Client: The target is a BrnT family toxin from Alphaproteobacteria. The site mixes acidic side chains with aromatic ones and exposed backbone. How does a minibinder satisfy charged and greasy surfaces at once?

The target sequence: MAEWDREKNRSNQAKHGVAFEDFERFNWEFAACFDIQCVDGEEREVWIGPIDDTLHVAVLTMRDDIERLISLRRATSREVELWRREF

The starting binder: SAAEEAISLLNKLRRIYQKDKEAALEAVEELTEGFPPDVREDIYKYVEGGFAERELFRRVLRRVREALENQ

This is the structural model for those sequences.
């Protein structure tokens, strides 16, 4: 299961209005990775998938063999279109 | 990059899977012909399981990237 920093969760809620706890309901069966970025020498994966009935964008990194959630927000209309090409 | 190629392969298999699971499993054999047998088996299991298993995704991504980098 993904882990996260409490401070990151608070800032994400302030910025996006989404709590990282919602990610526990992220449906991997209907998710796809759309990008792999390298930021400051650390790889980050950009995923689009549903939480309940709403598509979200999740940014993950790997640290010590554990997935860490860095950002979570609702998908834009364009990101929904990208997701529909895969599903 | 190898990472982008690996993601592209998995997404291509997922697109096929959405239409026909058996076709996607058949496509694994065709699209991964150049990979080591144990890597191909991991990809098969990941696709067969509906792209849902996180540990298997992690192993598949790592091993596919390694195989592509060795080509």
């Amino acid at each position: 299961m993904a882990e996260w920093d409490r401070e990151k969760n608070r800032s994400n809620q302030a910025k996006h209005g989404v709590a990282f706890e919602d990610f526990e309901r992220f449906n991997w069966e209907f998710a796809a990775c759309f990008d792999i970025q390298c930021v400051d020498g650390e790889e980050r994966e950009v995923w689009i998938g549903p939480i309940d009935d709403t598509l979200h964008v999740a940014v993950l990194t790997m640290r010590d063999d554990i997935e860490r959630l860095i950002s979570l927000r609702r998908a834009t209309s364009r990101e929904v279109e990208l997701w529909r090409r895969e599903f | 990059s190898a990472a982008e190629e690996a993601i592209s392969l998995l997404n291509k298999l997922r697109r096929i899977y959405q239409k026909d699971k058996e076709a996607a499993l058949e496509a694994v054999e065709e699209l991964t012909e150049g990979f080591p047998p144990d890597v191909r088996e991991d990809i098969y299991k990941y696709v067969e399981g509906g792209f849902a298993e996180r540990e298997l995704f992690r192993r598949v991504l790592r091993r596919v990237r390694e195989a592509l980098e060795n080509q």

Consultant: We can judge binder edits against the baseline, the best design so far. All structures and outcomes here come from prediction, and real binding may differ.

Client: The first trial pairs R58M with R65L in helix 4. Arg58 forms salt bridges with target Glu45 and Glu67 and lies against Met62; Arg65 pairs with target Glu43.

Consultant: Predicted binding is sharply reduced, and no reliable pose emerges. Two nonpolar replacements probably leave those acids without partners, though their separate costs are unknown.

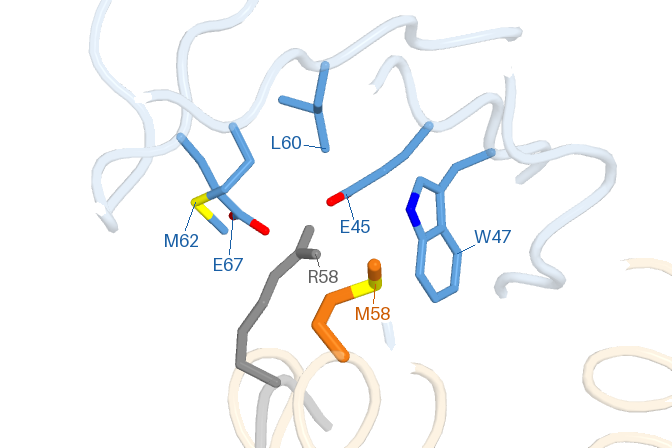
R58M with target Glu45, Trp47, Leu60, Met62 and Glu67; old side chains are gray, new ones orange and target residues blue. Only one of the repeated predictions is pictured each time, with dashes for its possible hydrogen bonds; the text goes by what most predictions agree on, which may be fewer bonds.

Client: What about R58W alone, replacing that same partner of target Glu45 and Glu67?

Consultant: It comes out behind in the prediction. Tryptophan covers target Glu45, Thr61, Met62 and Glu67 and hydrogen-bonds to Glu67. In this setting, that apparently does not repay the lost charge.

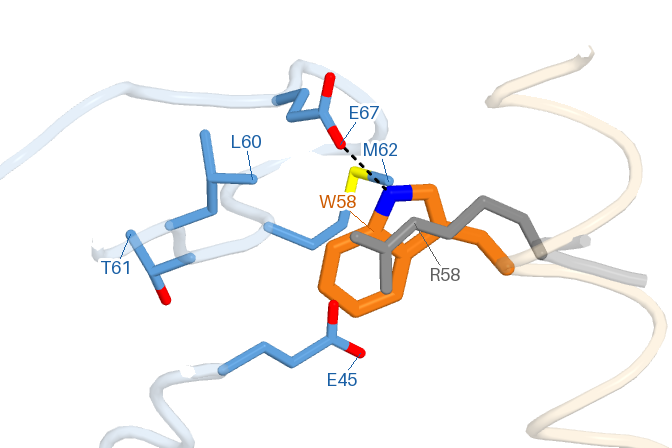
R58W with target Glu45, Thr61, Met62 and Glu67.

Client: Next is R54V. Arg54, in helix 4, rests on target Trp28 and Trp47 and forms a salt bridge with Glu67.

Consultant: Predicted affinity decreases greatly. Valine still touches both tryptophans but loses the bridge. Arginine likely suits this spot because it can lie along aromatic rings while reaching an acid.

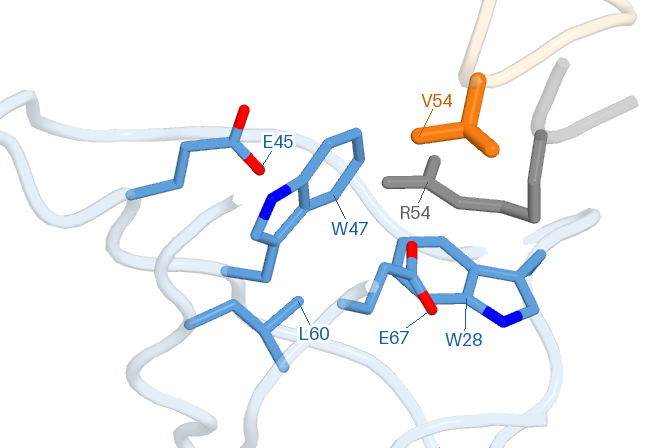
R54V with target Trp28, Trp47 and Glu67.

Client: And A52V, where a loop alanine touches target Glu29?

Consultant: The predicted effect is positive, making this the baseline. Valine keeps Glu29 and reaches target Trp28, while binder Ala3 and Ile7 add contacts along target residues 34 to 36. The larger nonpolar group plausibly fills space beside the ring.

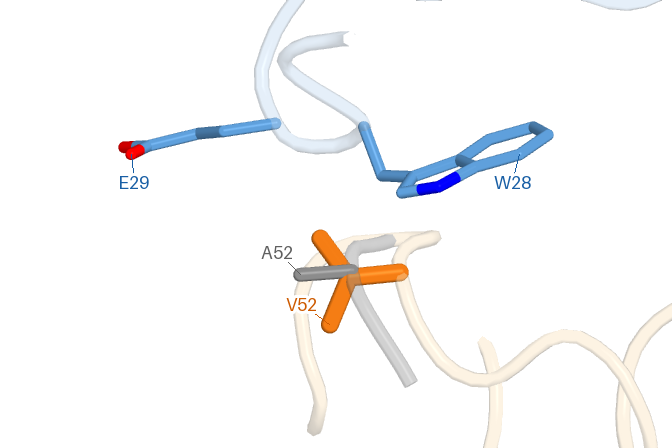
A52V with target Trp28 and Glu29.

Client: R15K changes a helix 1 arginine that leans on target Glu86 and forms a salt bridge with it.

Consultant: Predicted binding is essentially unchanged, so the baseline stays. Lysine instead hydrogen-bonds to the backbone of target Arg85, seemingly an even trade.

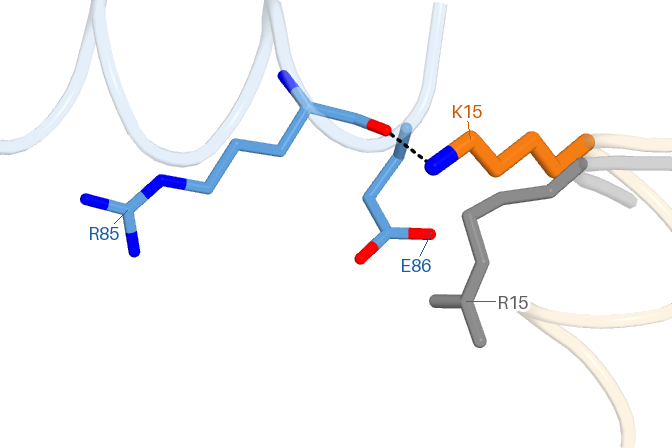
R15K with target Arg85 and Glu86.

Client: What of P37E? This helix 3 proline has no steady contact with the target.

Consultant: The predicted effect is neutral, and the edit is dropped. Glutamate finds no lasting partner either, which probably explains it.

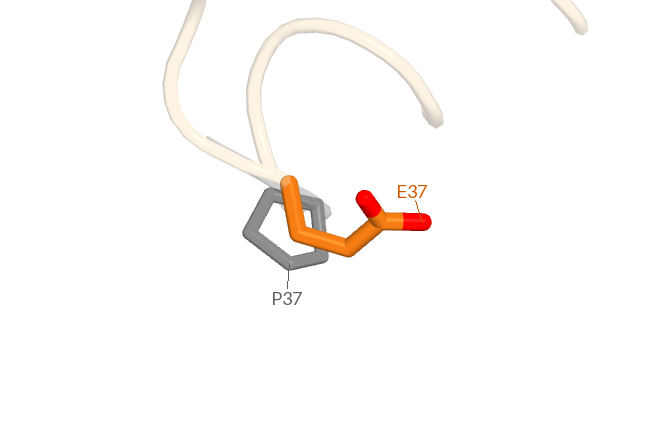
P37E, with no target residue close enough to draw.

Client: Now F57H with R58W, in helix 4. Phe57 touches target Cys33 and Trp47; Arg58 still bridges Glu45 and Glu67.

Consultant: The pair comes out ahead in the prediction and joins the baseline. Histidine keeps against target Trp47 and hydrogen-bonds to Glu45, while tryptophan spreads over Glu45, Thr61, Met62 and Glu67, bonding to Glu67. Histidine may supply the polar partner Glu45 loses with Arg58. However, F57H is not tested alone, and the earlier R58W trial lacked Val52.

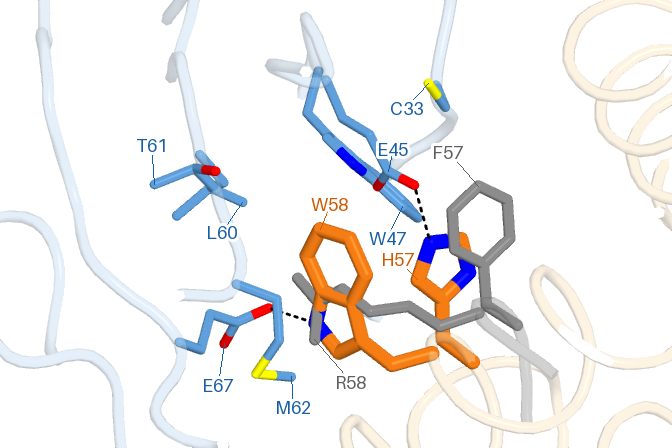
F57H and R58W with target Glu45, Trp47, Met62 and Glu67.

Client: How does R15K fare on this baseline, where Arg15 still pairs with target Glu86?

Consultant: Predicted affinity holds about level, and the edit is not kept. Lysine again bonds to the target's Arg85 backbone, suggesting the salt bridge is replaceable.

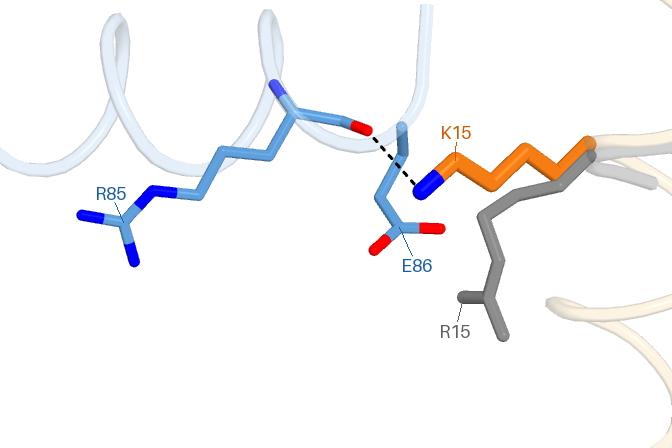
R15K with target Arg85 and Glu86.

Client: Take A3R with R14E, in helix 1. Ala3 grazes target Ile36. Arg14 hydrogen-bonds to the target's Ala31 backbone and lies against Ala32 and Phe87.

Consultant: The predicted effect is strongly negative. Arg3 gains a bond to the target's Ile36 backbone, but Glu14 only brushes Trp28, Glu29 and Ala31. Glutamate cannot donate to a backbone carbonyl and may be repelled by Glu29, though the edits are not separated.

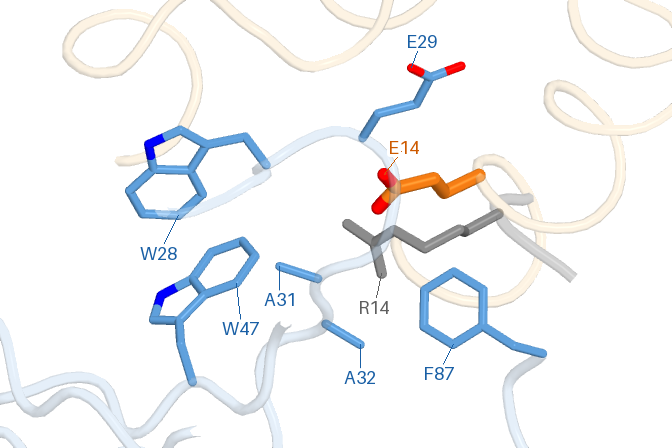
R14E with target Trp28, Glu29, Ala31, Ala32 and Phe87.

Client: Consider Q18A, V52N and R54Y. Gln18, in helix 1, touches target Phe87; Val52 meets Trp28 and Glu29; Arg54 spans Trp28, Trp47 and Glu67.

Consultant: This variant falls far behind in the prediction, with no dependable placement on the target. Losing the Glu67 salt bridge is a plausible cause, as with R54V, but all three edits could contribute.

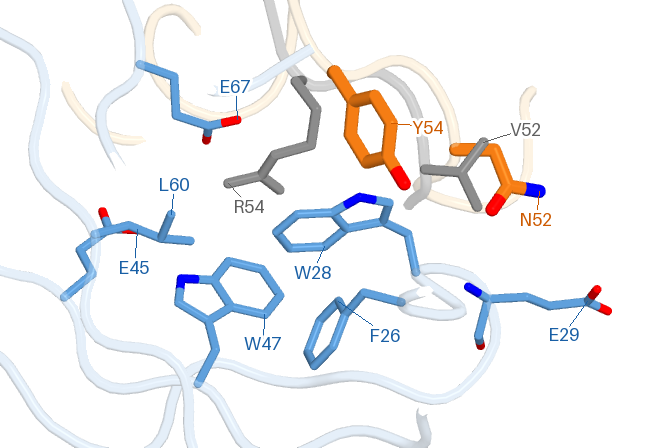
V52N and R54Y laid onto the earlier design's pose, with target Trp28, Glu29, Trp47 and Glu67.

Client: What about R15K, K45A and L61M? Arg15 pairs with target Glu86. The binder's Lys45, in helix 3, has no steady target contact, and its Leu61, in helix 4, just skims target Glu45.

Consultant: Predicted binding is improved, and all three carry forward. Lys15 bonds to the target's Arg85 backbone, Ala45 stays unengaged, and Met61 lightly touches target Ile36 and Glu45. Binder Ile7 also picks up target Asp35. These modest changes do not clearly explain the gain. R15K alone was neutral, but neither other edit is isolated.

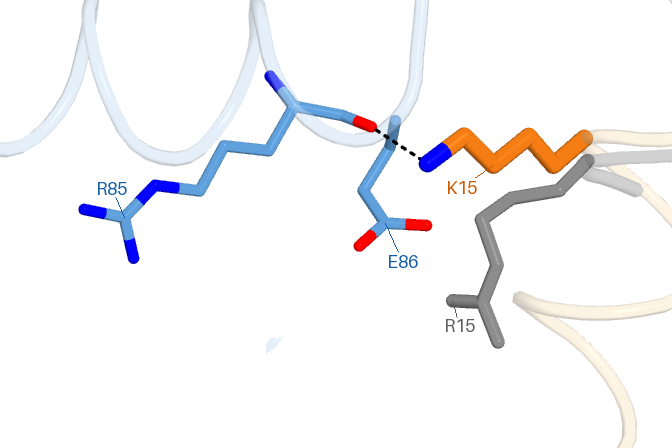
R15K with target Arg85 and Glu86.

Client: Next come N11M, R14F and R65L. Asn11, in helix 1, and Arg14 hydrogen-bond to the target backbone at Cys33 and Ala31 respectively; Arg65 pairs with Glu43.

Consultant: Predicted affinity decreases steeply, and the model cannot settle on a pose. None of the new side chains can make those polar interactions, which is the likely collective cause.

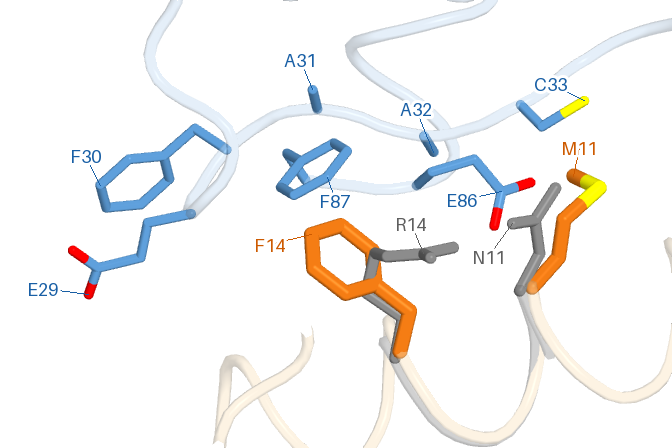
N11M and R14F laid onto the earlier design's pose, with target Ala31, Ala32, Cys33 and Phe87.

Client: And R14T alone, replacing the arginine that meets target Ala31, Ala32 and Phe87?

Consultant: Predicted binding is reduced. Threonine retains only Phe87, and new contacts from binder Gln18 to target Glu29 and Phe30 do not compensate. It is probably too short to reach the Ala31 backbone.

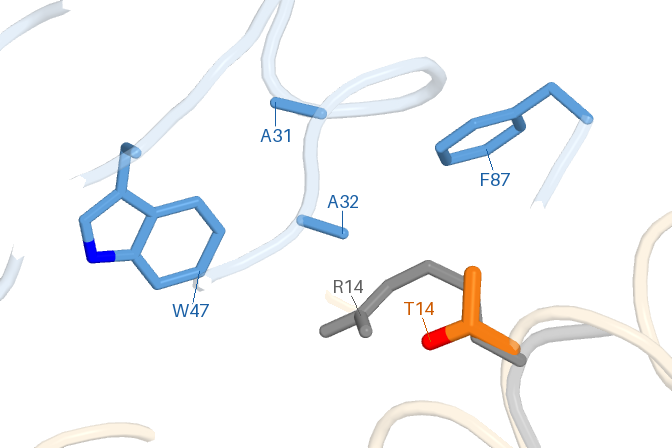
R14T with target Ala31, Ala32, Trp47 and Phe87.

Client: R14M puts a longer chain in place of that arginine, against the same three target residues.

Consultant: It comes out far behind in the prediction. Methionine touches target Trp47 instead, and binder Lys15 and Val52 lose their contacts. Length without a hydrogen-bond donor seems insufficient.

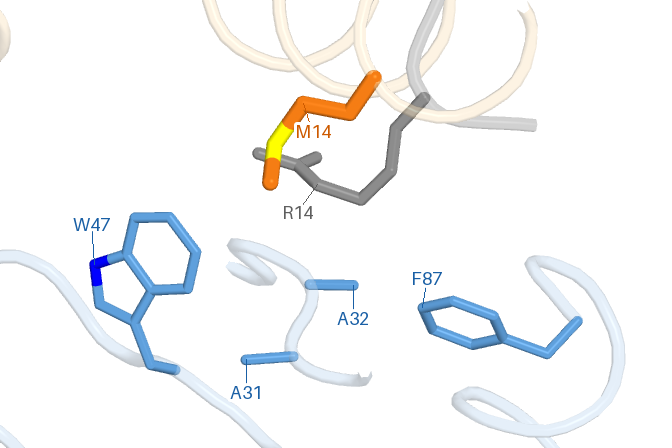
R14M with target Ala31, Ala32, Trp47 and Phe87.

Client: Suppose R14T comes with R65H. Arg14 holds the target's Ala31 backbone, and Arg65 its Glu43.

Consultant: The predicted effect is heavily negative. Thr14 again keeps only target Phe87, His65 makes no steady contact, and binder Arg54 loses target Trp47. The drop exceeds that of R14T alone, suggesting the Glu43 salt bridge matters.

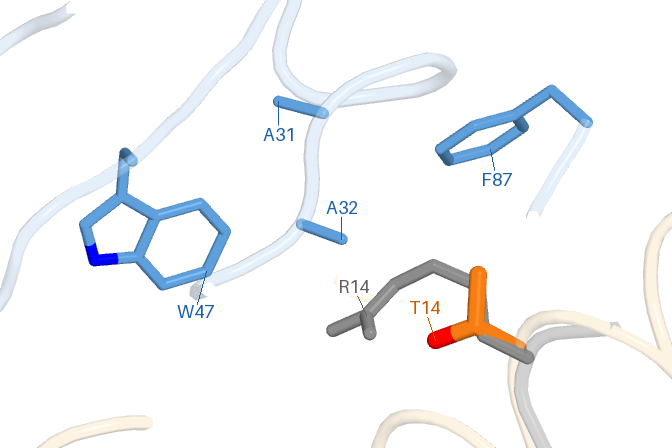
R14T with target Ala31, Ala32, Trp47 and Phe87.

Client: Then I7T, Q18N and R65K. Ile7, in helix 1, lies on target Cys33, Asp35 and Ile36; Gln18 touches Phe87; Arg65 pairs with Glu43.

Consultant: Predicted binding is roughly unchanged, so the baseline stands. Thr7 keeps only target Cys33, Asn18 holds Phe87 and adds a bond to the Glu86 backbone, and Lys65 preserves the salt bridge. Gains and losses may cancel.

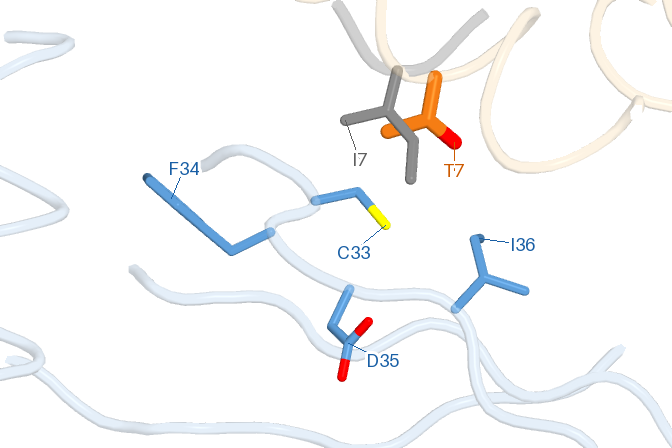
I7T with target Cys33, Phe34, Asp35 and Ile36.

Client: Which design is best overall?

Consultant: The one carrying R15K, K45A, A52V, F57H, R58W and L61M. It is far ahead of the start in the prediction, with a confidently modelled interface.

Its sequence: SAAEEAISLLNKLRKIYQKDKEAALEAVEELTEGFPPDVREDIYAYVEGGFVERELHWRVMRRVREALENQ

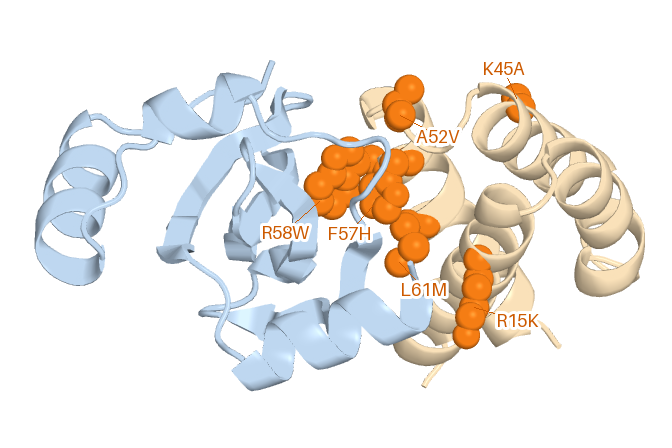
The final complex, with the target pale blue, the binder pale orange and side chains that differ from the start as orange spheres.

Client: So what does this target want from a binder?

Consultant: The predictions favor side chains that combine packing with polar bonding. In helix 1, that means Arg14, reaching the target's Ala31 backbone beside Phe87. Asn11 bonds to the target's Cys33 backbone and Ile7 packs nearby, though neither is tested alone. Position 15 accepts arginine or lysine.

In the loop, valine at 52 is favored over alanine beside target Trp28. In helix 4, the predictions favor Arg54 between the target's tryptophans and Glu67, His57 together with Trp58 over Glu45 and Met62, and a long positive side chain at 65 for Glu43.

They argue against shortening Arg14 or making it acidic or nonpolar, against removing the charge at 54 or 65, and against stripping the target's glutamates of polar partners for the sake of greasy contact.